# Substitutions at a nanobody interface with a Lysinibacillus peptidylprolyl isomerase

A valine in the C-terminal strand of the target, a peptidylprolyl isomerase from Lysinibacillus, offers a binder both a nonpolar side chain and a backbone open to hydrogen bonding.

Target sequence: MKKLLFFMFFTVFLFTACHSSTLSITEIEVVPDKVQKAMDEKSTLQLLNVVDQDVSYIVFRSKGTVTVDLETQNNTITIKLDVTNEQDNAIKQHVYKLTLEPHHDTIDIQINGKSTSIDLVTGI

Starting nanobody (VHH): EVQLVESGGGLVQAGGSLRLSCAASGRDVATVYEGWFRQAPGKERTFVARISRKYLMLYYADSVKGRFTISRDNAKNTVYLQMNSLKPEDTAIYYCAAAAHGETDVESQYWGQGTQVTVSS

Modelled complex:
Amino acid sequence: MKKLLFFMFFTVFLFTACHSSTLSITEIEVVPDKVQKAMDEKSTLQLLNVVDQDVSYIVFRSKGTVTVDLETQNNTITIKLDVTNEQDNAIKQHVYKLTLEPHHDTIDIQINGKSTSIDLVTGI
Amino acid sequence: EVQLVESGGGLVQAGGSLRLSCAASGRDVATVYEGWFRQAPGKERTFVARISRKYLMLYYADSVKGRFTISRDNAKNTVYLQMNSLKPEDTAIYYCAAAAHGETDVESQYWGQGTQVTVSS
Repeated sequence: MKKLLFFMFFTVFLFTACHSSTLSITEIEVVPDKVQKAMDEKSTLQLLNVVDQDVSYIVFRSKGTVTVDLETQNNTITIKLDVTNEQDNAIKQHVYKLTLEPHHDTIDIQINGKSTSIDLVTGI
Repeated sequence: EVQLVESGGGLVQAGGSLRLSCAASGRDVATVYEGWFRQAPGKERTFVARISRKYLMLYYADSVKGRFTISRDNAKNTVYLQMNSLKPEDTAIYYCAAAAHGETDVESQYWGQGTQVTVSS
């Protein structure tokens, strides 16, 4: 009994240590209040970094259909936004939640394969 | 060489808000980190907030977390400090600072002249 509890406790520690955030990107429809309050409606591309958390948000405003993918190299995360079907559609707001790994410290955002300047970087 | 010009300071009642701006200009404007420091009367200059242009790094002093928001407009080369829920202890001269490379915030290479923020009871 005590040895089994010791193993379970040790296993919980290992799982907790292995539960550091995993790199992912997901489009969200329900925007957290602190993100909503900090969004700039005039920016085409905004990055919102969350203090003391491995989470960032990307706000992108574009016509057409937008798909997202990511790549990593060393400490750099590359966010690939591909825009298609850009007919006279209204501009749509896309909000992406980016979950980071601890050692990534640099982001590059590409639109249709071209590195694009981020208009506004906000710390929340 | 980078020149930093702060603006937006003033007198405000406790609980109020102010927005500070720091416009960067000059030849070879290639700063990596920009931030804010403050100096209360008779005290040493202390760190407030720092943000990177392209990096995911963001730092706040514990005393301002949740009340202050730093941001950077890359087209205008301008850093902002939105200060909400101001307290009398936030009274200080606020300085904009920048570094062209590295991680040293204490040894920032460029400093503005400062802008006075006074929070009354």

Numbering is sequential along each chain and follows no antibody scheme. The valine is target V121. Binder framework residues I70, R72 and N74 pair backbone to backbone with target G123, V121 and D119, while CDR2 reaches target D105 to I107. All structures and binding effects described here are computed, and none is measured.

## Trial 1: I51N+L56Q

Binder I51 rests on target V121 and T122, and binder L56 on target L47, L100, D105 and I107. With both replaced by amides, the modelled interaction gets much weaker. No reliable pose emerges, perhaps because polar groups suit these largely nonpolar contacts poorly.

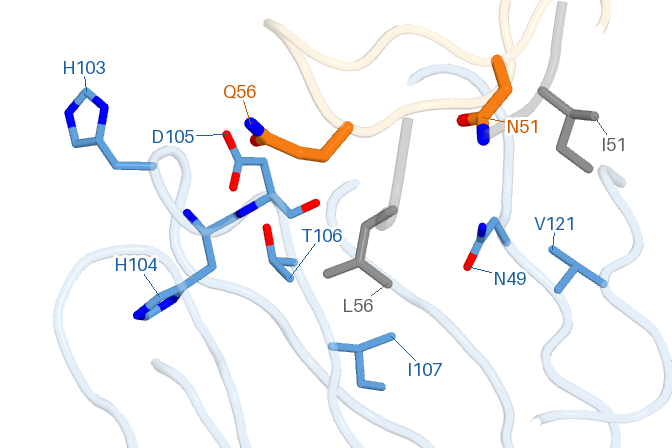
L56Q+I51N, overlaid on the earlier pose, with old side chains gray, new ones orange and target residues, including I107 and V121, blue. In every panel, a dashed line is a polar contact in that particular model; the description keeps to bonds found in a majority of the models.

## Trial 2: I51F+M57Y+L58I

Binder I51 contacts target V121 and T122, M57 grazes target D105, and L58 covers target N49 to V51 and G123. The variant comes out far behind in the prediction. Y57 bonds to the target H104 backbone, but I58 reaches only target N49 and G123. Binder K54 and L56 also lose their backbone pairing, which may outweigh the new bond.

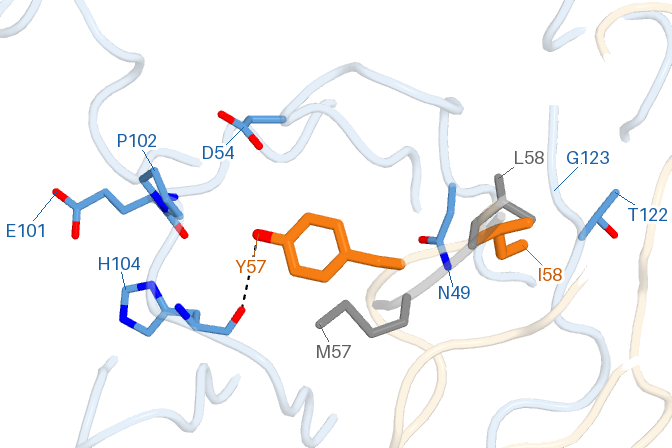
L58I+M57Y with target N49, H104 and G123.

## Trial 3: M57V+L58M

Binder M57 only brushes target D105, while L58 lies across target N49 to V51 and G123. The modelled interaction gets stronger, and this variant becomes the current lead. V57 settles against target D105, M58 extends to target V121 and T122, and binder Y55 gains a backbone hydrogen bond to target N49. Flexible methionine may fit the terminal strand better, although neither substitution is tested alone.

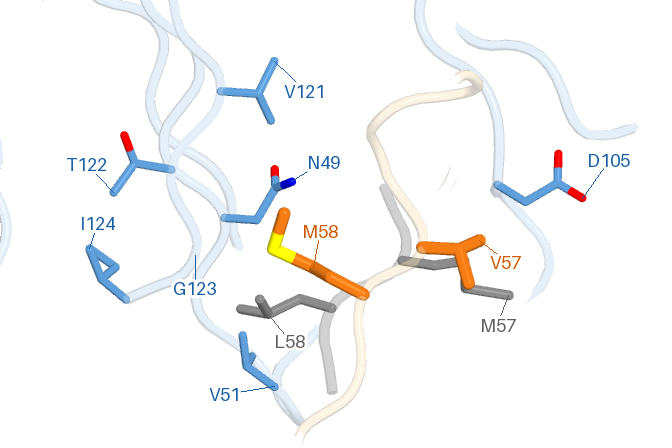
L58M+M57V with target D105, V121 and T122.

## Trial 4: K54D+Y55I+V57S

Binder K54 pairs with the target I107 backbone, Y55 contacts target I107, I118 and V121, and V57 meets target D105. The prediction puts this combination far behind the current lead. Binder D54 and I55 merely skim the surface and S57 makes no lasting contact, suggesting a loosened loop.

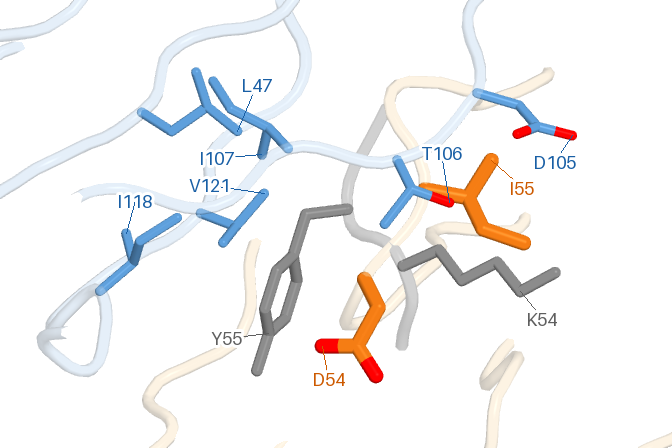
Y55I+K54D with target I107, I118 and V121.

## Trial 5: I51F+Y55K+V57R

Binder I51 and Y55 both touch target V121, and V57 touches target D105. The modelled interaction becomes much weaker. R57 forms a salt bridge with target D54 and hydrogen bonds to nearby target backbone. These apparently cannot replace the tyrosine's packing and the lost pairing of binder K54 with target I107.

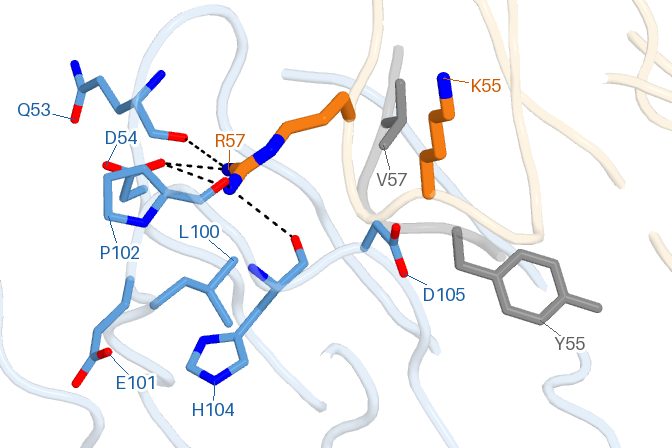
Y55K+V57R, with the old binder overlaid on the new pose, near target D54 and D105.

## Trial 6: Y55H+L56P

Binder Y55 makes a backbone hydrogen bond to target N49, and L56 nestles against target L100 and H104 to I107. This pair falls far behind in the prediction, with no dependable pose. Proline lacks an amide hydrogen and restricts the backbone, so it may distort the loop.

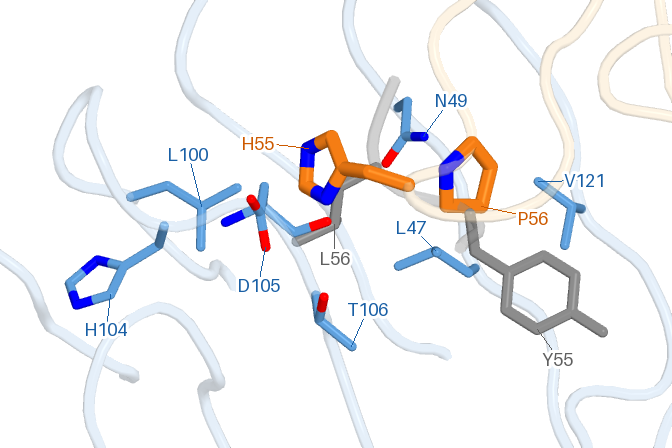
L56P+Y55H with target N49, L100 and D105.

## Trial 7: K54G+L56G

Binder K54 lies against target D105 and T106, and L56 against the patch around target L100 and I107. With glycine at both, the modelled interaction is much weaker. The binder cannot be placed with confidence, plausibly because of lost packing or added flexibility.

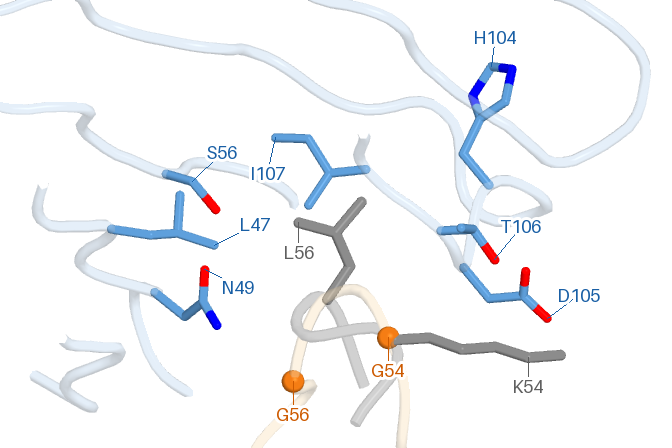
L56G+K54G with target D105, T106 and I107.

## Trial 8: Y55Q+M58Q

Binder Y55 contacts target I107, I118 and V121, while M58 spans target N49, V51 and V121 to G123. The double glutamine variant comes out far behind in the prediction. Q58 hydrogen bonds to target N49, but both new side chains cover less of the nonpolar surface, a likely cause of the loss.

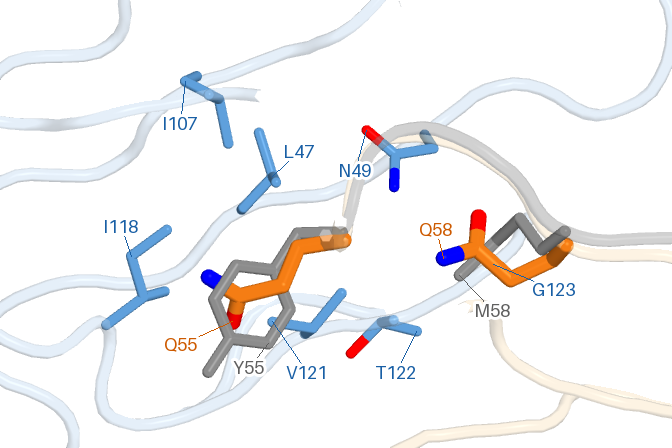
M58Q+Y55Q with target N49, I118 and V121.

## Trial 9: A30S+S52L+K54G

Binder A30, in CDR1, and S52 have no persistent target contact, whereas K54 leans on target D105 and T106. The variant comes out ahead in the prediction and becomes the current lead, retaining M57V+L58M. S30 and L52 make no lasting contact either, G54 keeps the backbone bond to target I107, and binder Y55 loses its packing against target I107 and I118. These contacts do not explain the gain, though glycine may ease the loop's conformation. Its acceptance here points toward L56G as the main liability in trial 7.

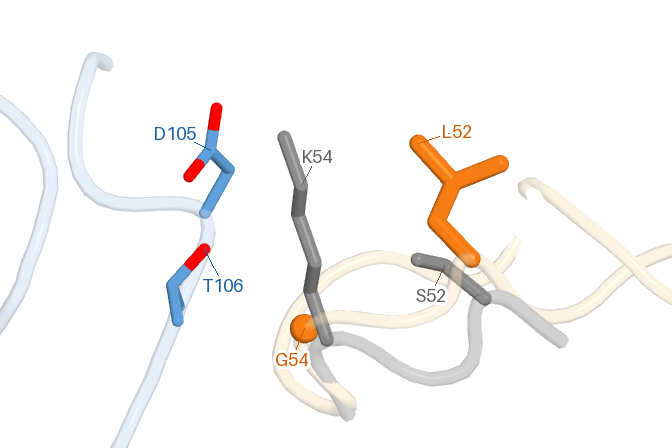
K54G+S52L with target D105 and T106.

## Trial 10: G54N+L56Y+V57L

Binder G54 pairs with target I107, L56 occupies the patch by target L100, and V57 meets target D105. The modelled interaction gets much weaker. Y56 keeps most of the leucine's contacts, but N54 bonds to the target D105 backbone in place of I107, and L57 only grazes target N49. The larger residues may shift the loop.

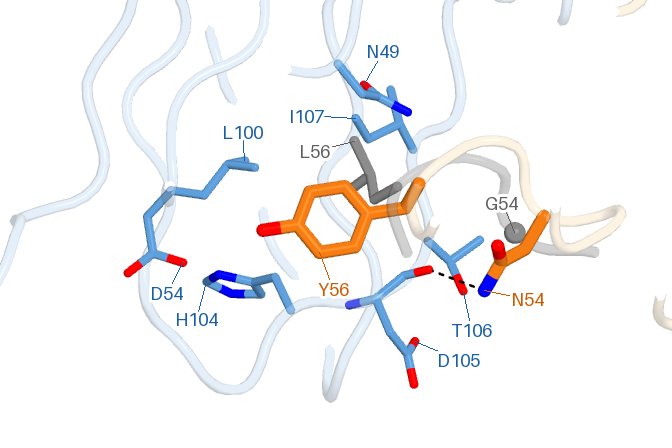
L56Y+G54N with target L100, D105 and I107.

## Trial 11: G54F+V57N+M58F

Binder G54 bonds to target I107, V57 contacts target D105, and M58 now rests on target N49, V121 and G123. In the prediction, the variant lands far behind. F58 touches more of the target, yet F54 loses the backbone bond and N57 hardly reaches target D105, which probably costs more than the ring adds.

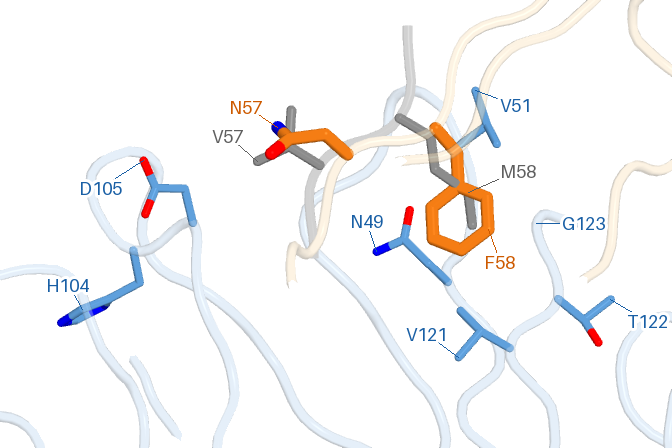
M58F+V57N with target V51, D105 and V121.

## Trial 12: G54L+Y55G+L56Y

Binder G54 and Y55 hydrogen bond to target I107 and N49, respectively, and L56 sits by target L100. A much weaker modelled interaction results. Y56 moves to target L47, I118 and V121, perhaps filling space vacated by binder Y55, and both the leucine's patch and the bond to target I107 are abandoned.

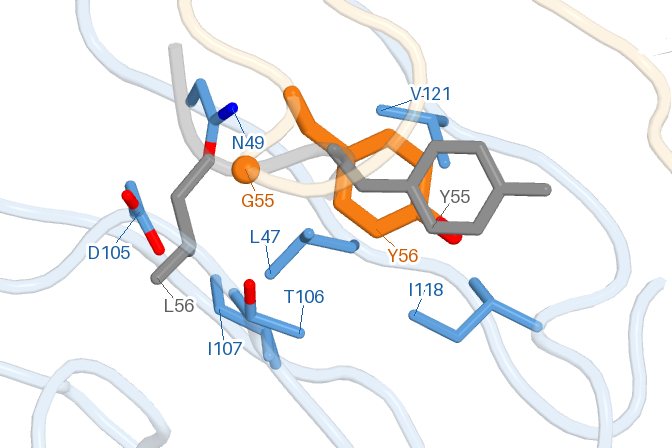
L56Y+Y55G with target L47, I118 and V121.

## Trial 13: I51N+L56R+M58Q

Binder I51 and M58 share target V121, while L56 contacts target L100 and H104 to I107. This set comes out far behind in the prediction and yields no trustworthy pose. The cost of stripping water from polar and charged groups is a likely reason.

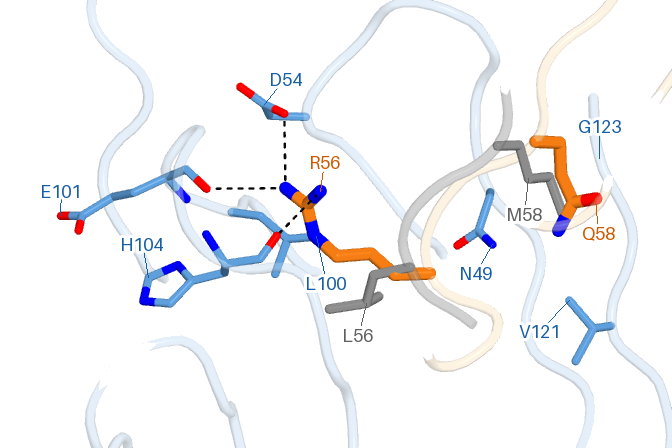
L56R+M58Q with target L100, H104 and V121.

## Trial 14: G54D+Y55F+L56S

Binder G54 pairs with target I107, Y55 touches target V121, and L56 lies against the patch around target L100. The modelled interaction weakens sharply, leaving the pose uncertain. Serine is probably too small and polar to replace leucine, and aspartate may be repelled by target D105.

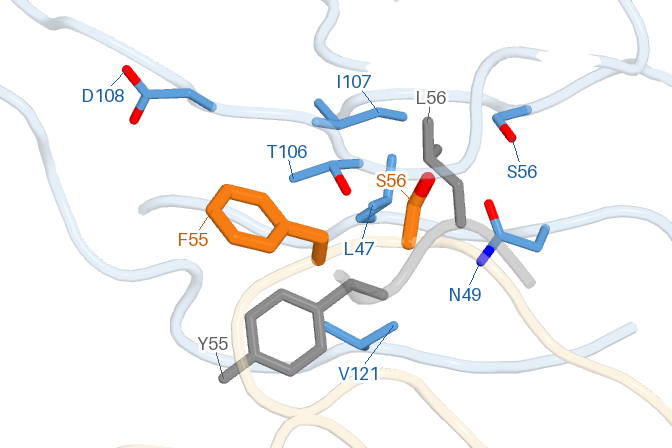
L56S+Y55F with target N49, I107 and V121.

## Trial 15: I51V+L56A

Binder I51 reaches target V121, and L56 reaches target L100 and H104 to I107. Shortening both leaves the variant far behind in the prediction. Binder V51 has no stable contact and A56 retains only target D105 and I107, suggesting that nonpolar side chains also need sufficient length here.

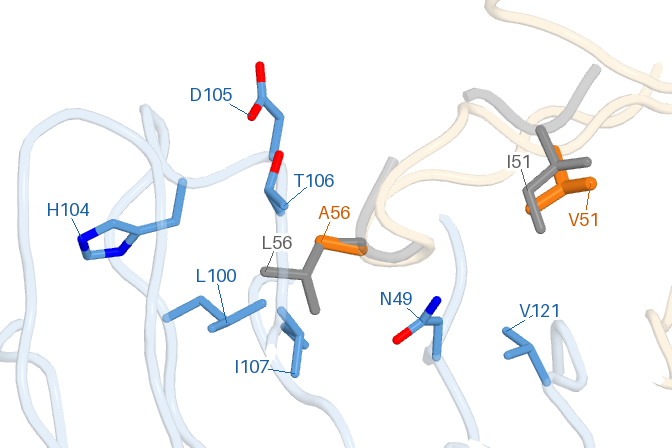
L56A+I51V with target L100, I107 and V121.

## Trial 16: G54P+L56Y+V57I

Binder G54, L56 and V57 together engage target L100 and H104 to I107. The modelled interaction gets far weaker. P54 and I57 make no sustained contact, and Y56 takes over target N49 and V121 from binder Y55. The loop appears to slip out of register.

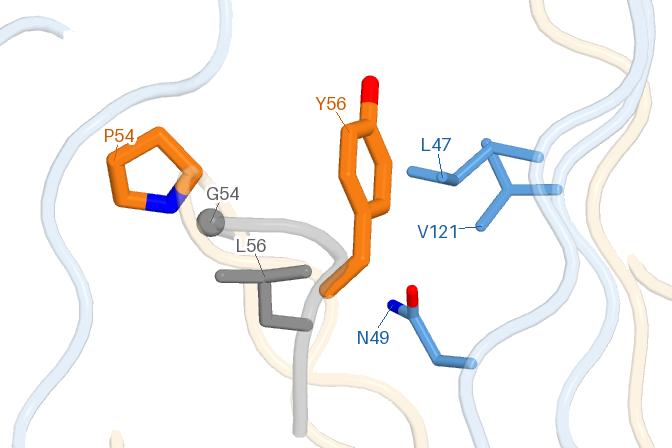
L56Y+G54P, with the old binder overlaid on the new pose, near target L47, N49 and V121.

## Trial 17: I51M+G54W+L56V

Binder I51 touches target V121, G54 bonds to target I107, and L56 extends to target L100 and H104. The prediction places the variant far behind the current lead. M51 preserves its contact, but W54 loses the backbone bond and V56 falls short of target L100 and H104. Either loss could contribute.

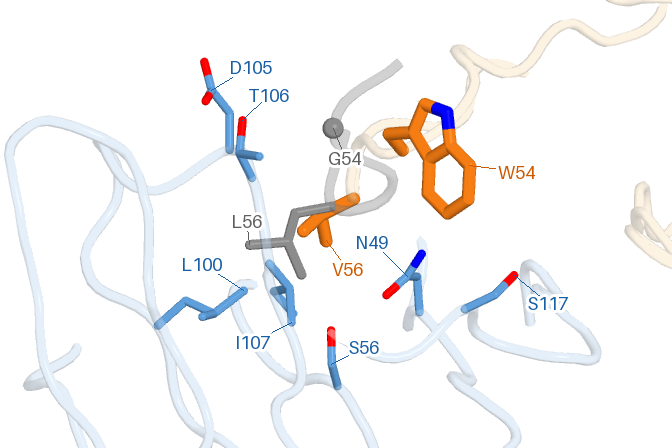
L56V+G54W with target L100, T106 and I107.

## What the predictions favor

The best design carries A30S+S52L+K54G+M57V+L58M, from trials 3 and 9. Its interface is confidently predicted, and its modelled interaction is much stronger than that of the starting nanobody.

Final sequence: EVQLVESGGGLVQAGGSLRLSCAASGRDVSTVYEGWFRQAPGKERTFVARILRGYLVMYYADSVKGRFTISRDNAKNTVYLQMNSLKPEDTAIYYCAAAAHGETDVESQYWGQGTQVTVSS

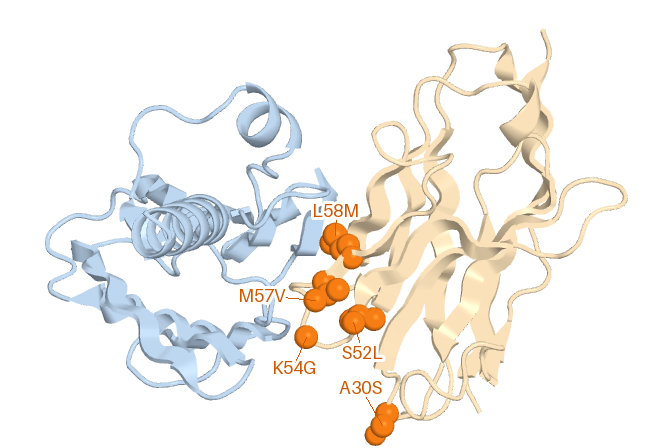
The final complex, with the target pale blue, the binder pale orange and side chains that differ from the start as orange spheres.

The predictions favor a binder that pairs with exposed target backbone and covers the adjacent nonpolar surface. Binder I70, R72 and N74 hydrogen bond along target I118 to G123, Y60 rests on target V51, and K65 forms a salt bridge with target D52. No trial varies these framework positions.

In CDR2, the favored arrangement has I51 and Y55 against target V121, leucine at 56 against target L100 and H104 to I107, compact valine at 57 beside target D105, and flexible methionine at 58 over target N49, V121 and G123. Glycine at 54 preserves the backbone bond to target I107, which among the other residues tried only lysine also makes.

Every variant that replaces binder L56 is predicted to bind much more weakly, although each carries other substitutions too. The predictions likewise disfavor combinations that shorten the nonpolar side chains at 51 and 56, make the packing positions polar, or gain side-chain contacts at the expense of backbone pairing.